The target was a phage head closure protein from Eubacteriales: MWCDTLELGKLEIAVNDNGVEEETITTREVFCNEKSVTTNEYYQSSQNGNEIKIIFEVKQIDYEKEQFVLYENETYKIIRTYKTNSEDIELHCALKEGLA

The starting design was an 87-residue minibinder: SNKERRLRYLEYFRQFKAVFKEYREEGGKDLTERSEKMILGKFYDALRSGNFDEFYREIRSQPIANSLKNRLIAKAAELAEKNRRDQ

Here is the predicted structure of the unmutated complex.
């Protein structure tokens, strides 16, 4: 059921008032499928050994190749995507490295 | 376009969710996340279909205070009217 939302996060680099490059995350809220959020599957299929902690499902039209998901006060890194059908896409996520 | 419609639905969704937030800030402790998610799901379905009958039935069945039910119904009626005009 498409009754939940998450924020897709995109890493952007801007120049601050001192002329120094500064990294920021710009976020955009989208709907997600509630039922896709609770899967804790352990995979060794990631190229870098990252553990997939959670899978989110969103509409393909809403996904613009962002790198992060913010959900329930946690930040996740999108490790891979999988188009499940013509309209939907799964975001396979690990916890962002270096976060508590 | 589909993208513009989805952005409008997100705006309606945010406005509707604000009723739950305000209620909790006023000390409303009877509202659970489960009840909120069930109501939000029916609200989303109603926006897409243009039919709010199941949504109103769901609100009436939820174990929440009548004052909250009335506030949710009033806000939904406002947003349903806006949504009908956009269809």
């Amino acid at each position: 059921m498409w009754c939940d939302t998450l924020e897709l996060g995109k890493l952007e680099i801007a120049v601050n008032d001192n002329g120094v490059e500064e990294e920021t995350i710009t976020t955009r809220e989208v709907f997600c499928n509630e039922k896709s959020v609770t899967t804790n599957e352990y995979y060794q299929s990631s190229q870098n050994g990252n553990e997939i902690k959670i899978i989110f499902e969103v509409k393909q039209i809403d996904y613009e190749k962002e790198q992060f998901v913010l959900y329930e006060n946690e930040t996740y890194k999108i490790i891979r995507t999988y188009k499940t059908n013509s309209e939907d896409i799964e975001l396979h996520c690990a916890l962002k490295e270096g976060l508590a | 376009s589909n993208k513009e419609r989805r952005l409008r639905y997100l705006e309606y969704f945010r406005q509707f969710k604000a009723v739950f937030k305000e209620y909790r800030e006023e000390g409303g402790k009877d509202l659970t996340e489960r009840s909120e998610k069930m109501i939000l799901g029916k609200f989303y379905d109603a926006l897409r279909s243009g039919n709010f009958d199941e949504f109103y039935r769901e609100i009436r069945s939820q174990p929440i205070a009548n004052s909250l039910k009335n506030r949710l119904i009033a806000k939904a009626a406002e947003l349903a009217e806006k949504n009908r005009r956009d269809q």

The site on the target comprised strand residues Asp4, Thr5, Glu29, Val30, Phe31 and Lys59, helical residues Ile61 and Asp62, and loop residues Met1, Trp2, Cys3, Glu34 and Glu64, a mixture of mostly nonpolar and acidic side chains. Nothing was measured experimentally; all structures and binding effects were computational predictions. Each mutant was made from, and compared with, the best design so far, called the parent.

The first mutant, Arg6Phe in binder helix 1, was predicted to bind worse than the starting design. It exchanged a flexible, positive side chain for an aromatic ring. Neither design could be placed reliably on the target, so no contact explained the difference.

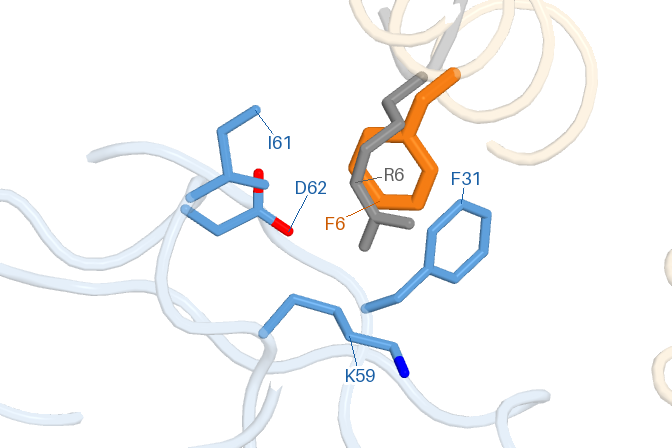
Arg6Phe, with the old side chain in gray, the new one in orange, and target Phe31, Lys59, Ile61 and Asp62 in blue. In every panel, a dashed line is a polar contact in that particular model; only those that persist from model to model count as bonds in the text.

Tyr44Val, in helix 2, also lowered predicted binding. Valine is smaller than tyrosine and less suited to a helix, and either property could have mattered, but the binding mode was uncertain both before and after the edit.

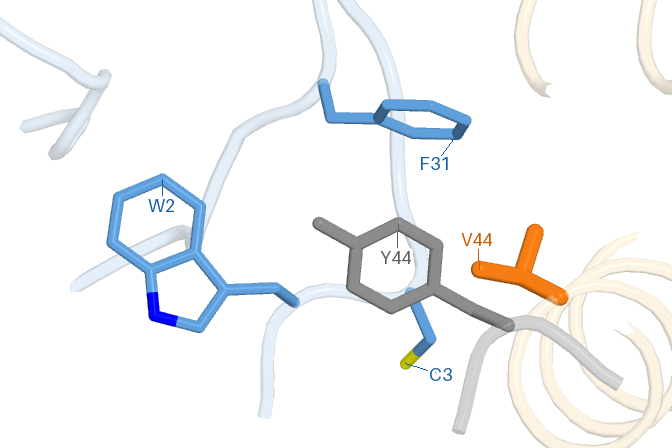
Tyr44Val shown with target Trp2, Cys3 and Phe31.

With Leu10Phe in helix 1, the design was predicted to bind worse. The side chain stayed hydrophobic but became bulkier and more rigid. Without a dependable model of either complex, poor fit remained only a guess.

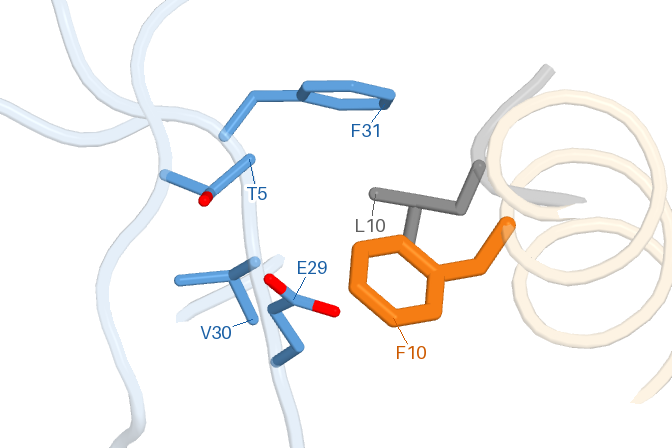
Leu10Phe alongside target Thr5, Glu29, Val30 and Phe31.

Lys17Gln, further along helix 1, gave a mutant expected to bind worse. The edit kept a long polar side chain while removing its positive charge. That charge may have been useful near an acidic site, although the models were too uncertain to identify a partner.

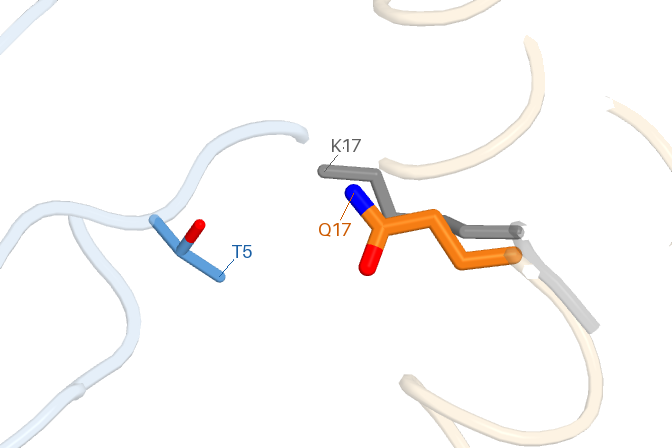
Lys17Gln and the target's Thr5.

Phe13His, also in helix 1, left predicted binding about the same. Substituting a smaller, more polar ring did not settle how the binder sat on the target, so the tie said little about this position. Phe13 was retained.

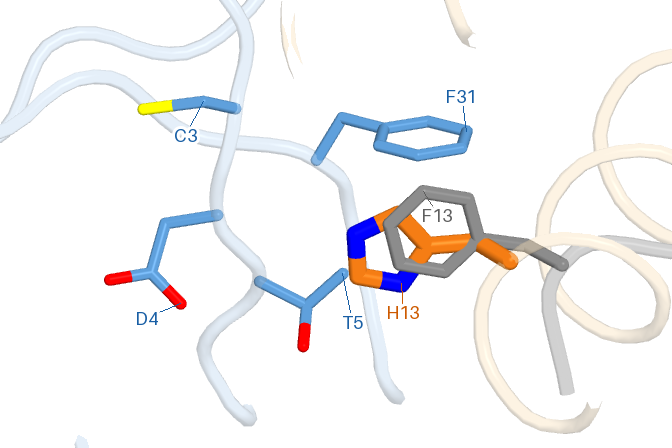
Phe13His with target Cys3, Asp4, Thr5 and Phe31.

The Leu10Ser mutant was predicted to bind worse. Serine offers little nonpolar surface and favors a helix less than leucine does, but again there were no trustworthy contacts to compare. The starting design remained the parent.

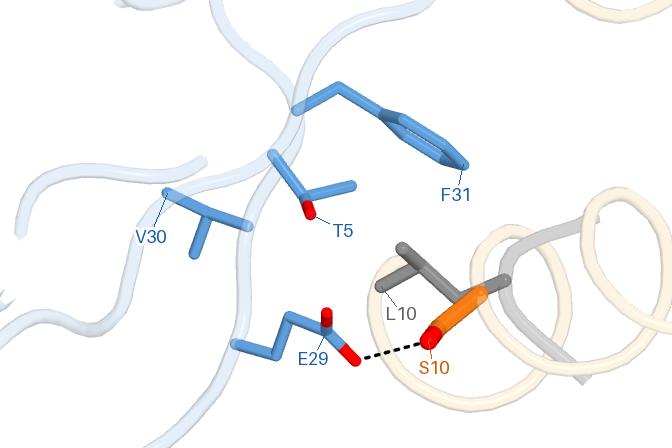
Leu10Ser shown with target Thr5, Glu29, Val30 and Phe31.

Tyr9Met, in helix 1, was predicted to bind far better. Where the parent had no well-defined placement, this mutant docked with Met9 against target Phe31. A slim, flexible methionine plausibly fitted beside that ring more easily than a rigid tyrosine could. The edit was carried forward.

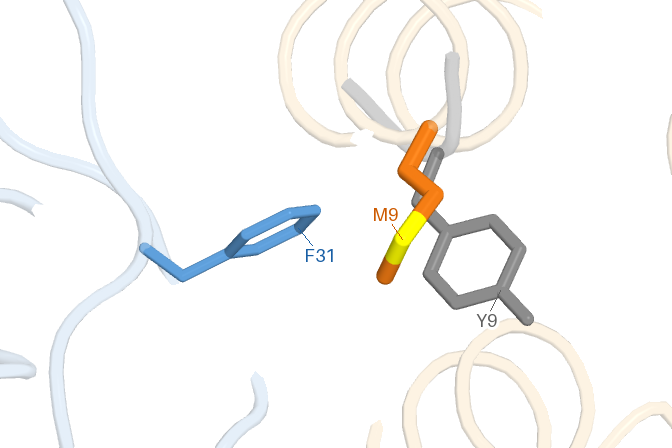
Tyr9Met and the target's Phe31.

On this new parent, Tyr44Gln weakened predicted binding. Binder Tyr44 had rested against target Trp2 and Phe31; glutamine still touched both and added a hydrogen bond to the Trp2 backbone. Elsewhere, binder Phe13 lost contact with target Cys3, and binder Arg48 lost its salt bridge to target Glu87. The hydrogen bond apparently did not make up for these losses and the missing aromatic surface.

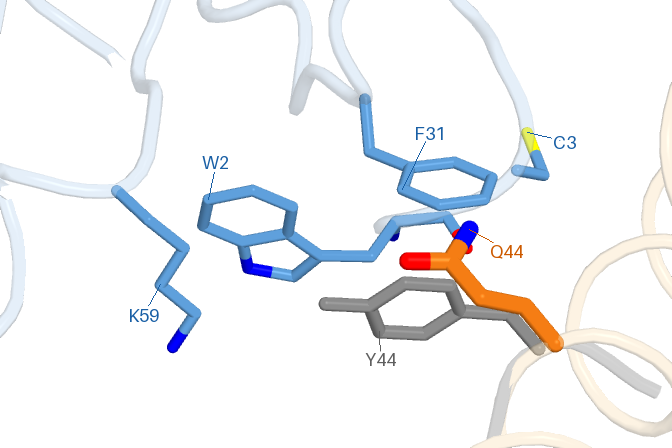
Tyr44Gln with target Trp2, Cys3, Phe31 and Lys59.

Leu10Asn was predicted to bind far worse. Binder Leu10 had lain against Glu29 and Phe31 on a target strand, whereas the asparagine mutant could no longer be positioned with confidence. Since the two side chains are similar in size, the result suggested a need for leucine's nonpolar surface, and perhaps for its helical preference.

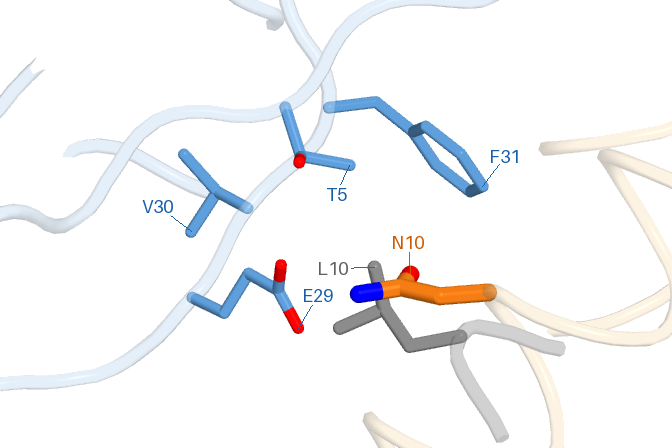
Leu10Asn alongside target Thr5, Glu29, Val30 and Phe31.

Asn2Met, at the start of helix 1, improved predicted binding. Both the old and new side chains contacted Ile61 in a target helix, and binder Lys3 now reached that residue too. Methionine was probably a better partner for isoleucine than a polar amide had been. The parent now carried Met2 and Met9.

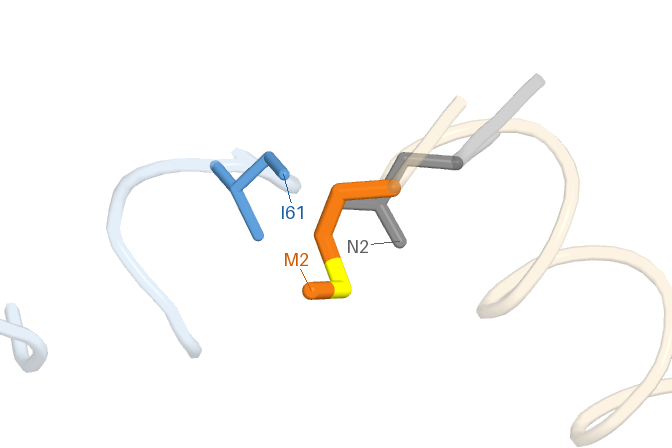
Asn2Met and the target's Ile61.

The Tyr44Met mutant was predicted to bind far worse. Methionine kept tyrosine's contact with target Phe31 but not the one with target Trp2. Binder Lys17 also lost its salt bridge to target Asp4, and binder Lys37 and Met38 came away from target Cys3 and Met1, respectively. New salt bridges joined Lys37 to target Asp4 and Glu72, and binder Arg48 hydrogen-bonded to the target Trp2 backbone, but these polar gains seemed a poor substitute for the original packing.

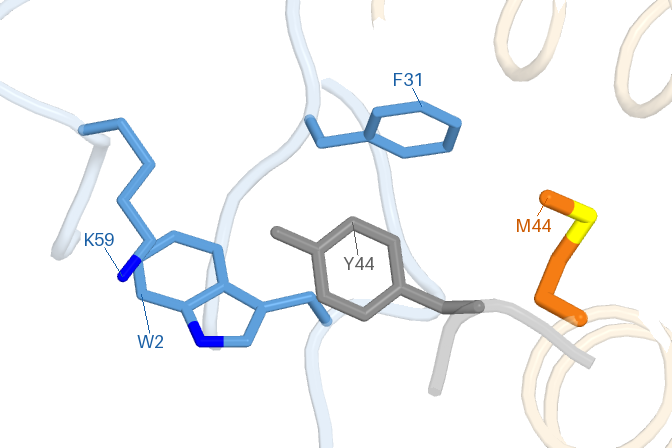
Tyr44Met shown with target Trp2, Phe31 and Lys59.

Predicted binding fell sharply with Gly41Val in helix 2. The glycine had only grazed target Met1, Trp2 and Cys3. Valine made fuller contact with Met1 and Cys3, but binder Met38 lost its hold on target Met1, as did binder Arg6 on target Lys59. The added bulk may have propped the helix away from the target's N-terminal loop, where glycine had allowed a close approach.

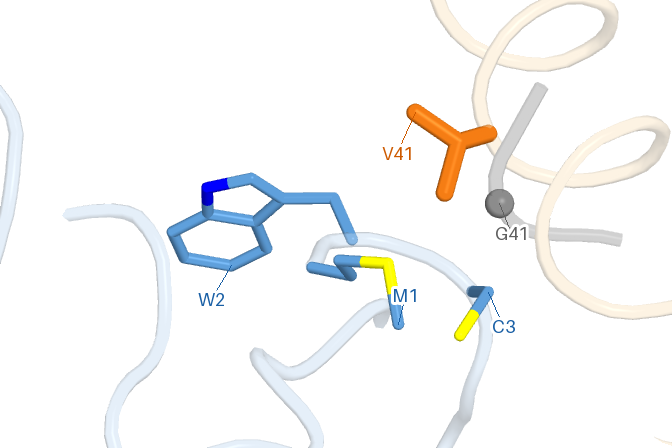
Gly41Val with target Met1, Trp2 and Cys3.

Leu10Glu produced a mutant expected to bind far worse. Leucine's packing against target Glu29 and Phe31 gave way to an unresolved binding mode. Repulsion from Glu29 could have contributed, but it would not explain the setbacks with phenylalanine, serine and asparagine. A preference for a medium-sized aliphatic side chain fitted all four results.

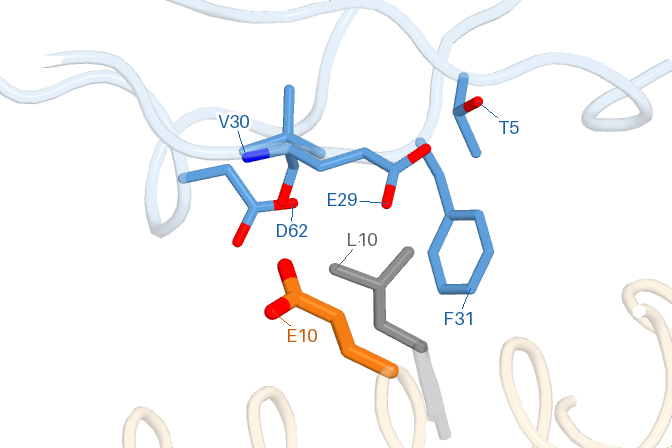
Leu10Glu alongside target Thr5, Glu29, Val30, Phe31 and Asp62.

With Arg48Glu in helix 2, the design was predicted to bind better. The arginine had formed a salt bridge with target Glu87 but also sat close to the positive charge of target Lys59. Glutamate gave up the bridge and only brushed Lys59, while binder Lys3 lost contact with target Ile61. Because no new salt bridge appeared, relief of repulsion was the likeliest explanation. Glu48 joined Met2 and Met9 in the parent.

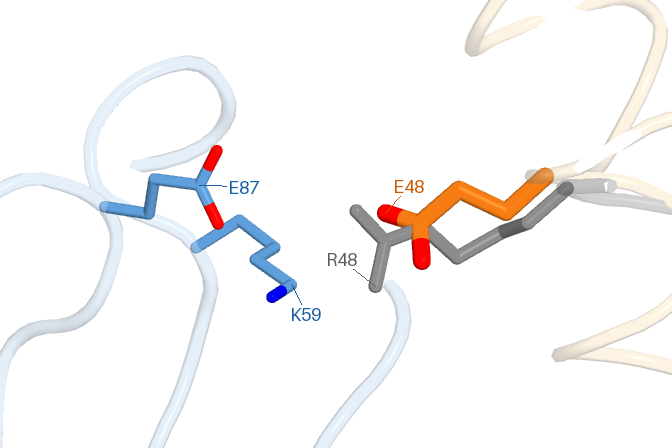
Arg48Glu shown with target Lys59 and Glu87.

Arg6Tyr was predicted to bind worse. Binder Arg6 had leaned on target Ile61 and formed a salt bridge with target Asp62. Tyrosine instead lay against target Val30 and Phe31, with hydrogen bonds to the Phe31 backbone and to Asp62. Binder Phe13 gained contact with target Asp4, but binder Met2 left target Ile61 and binder Lys3 lost its salt bridge to target Glu64. Taken with Arg6Phe, this suggested that the acidic edge of the site suited a long cation better than a ring.

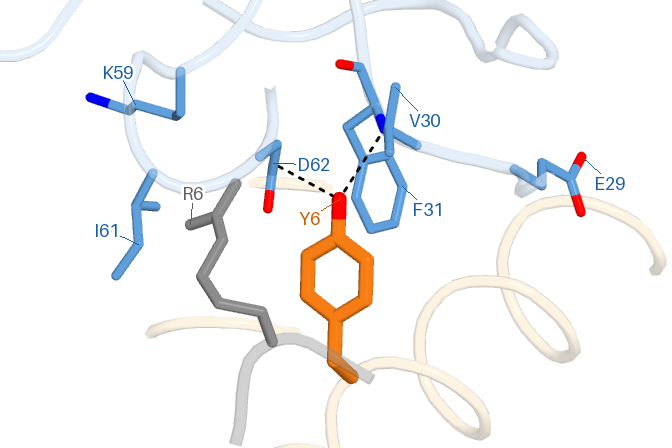
Arg6Tyr with target Glu29, Val30, Phe31, Lys59, Ile61 and Asp62.

Tyr44Trp made predicted binding far worse. The larger ring touched target Phe31 but lost tyrosine's contact with target Trp2. Although binder Phe13 picked up target Asp4, binder Met2 and Met9 separated from target Ile61 and Phe31, respectively, and the salt bridge from binder Lys37 to target Glu34 broke. With valine, glutamine and methionine also disfavored, the position seemed to depend on tyrosine's particular size and shape.

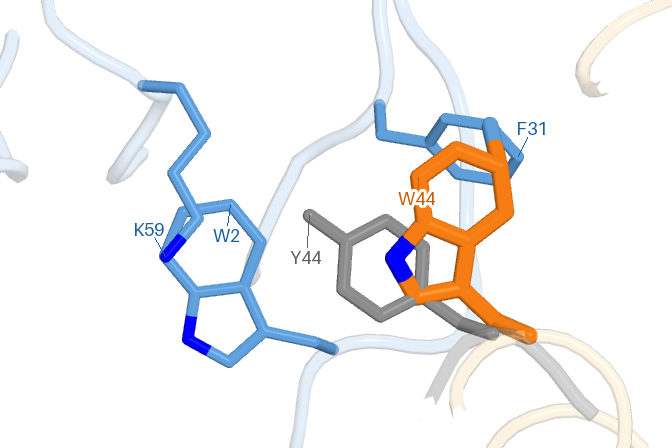
Tyr44Trp alongside target Trp2, Phe31 and Lys59.

The best design overall combined Asn2Met, Tyr9Met and Arg48Glu. It was predicted to bind far better than the start, and its interface was modelled with confidence.

Its sequence was: SMKERRLRMLEYFRQFKAVFKEYREEGGKDLTERSEKMILGKFYDALESGNFDEFYREIRSQPIANSLKNRLIAKAAELAEKNRRDQ

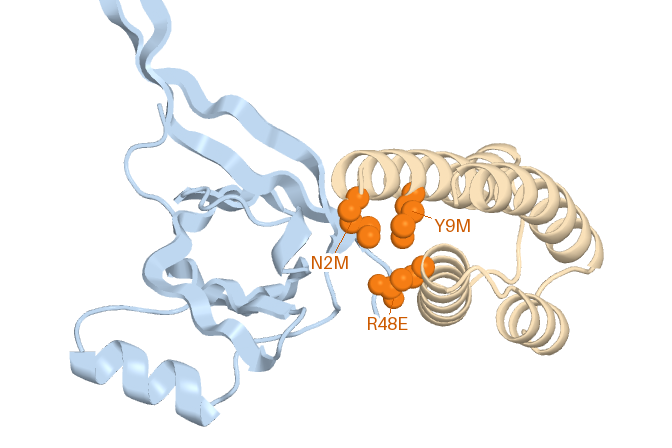
The whole final complex, with the target in pale blue, the binder in pale orange, and the edited side chains Met2, Met9 and Glu48 as orange spheres.

The predictions favored a binder that surrounded target Phe31 with closely fitted side chains: a flexible methionine at position 9, an aliphatic leucine at 10, a ring at 13, and a tyrosine at 44 that also reached target Trp2. Binder Phe13 extended to target Cys3 and Thr5, though histidine had tied with it before the binding mode was resolved. On one side of this core, hydrophobic binder Met2 suited target Ile61. On the other, binder Met38 and Leu40, neither of which was varied, covered target Met1 and Cys3, and binder Gly41 appeared to leave room for that loop.

Around the core, the favored design paired binder Lys3, Arg6, Arg14, Lys17 and Lys37 with target Glu64, Asp62, Glu29, Asp4 and Glu34, respectively, although only positions 6 and 17 were probed by edits. Position 48, beside target Lys59, did better with a negative charge. The predictions argued against polar or aromatic replacements for binder Leu10, added bulk at 41, rings at 6, loss of the charge at 17, and every replacement tried for Tyr44. Extra hydrogen bonds or salt bridges did not improve predicted binding when existing packing was lost along the way.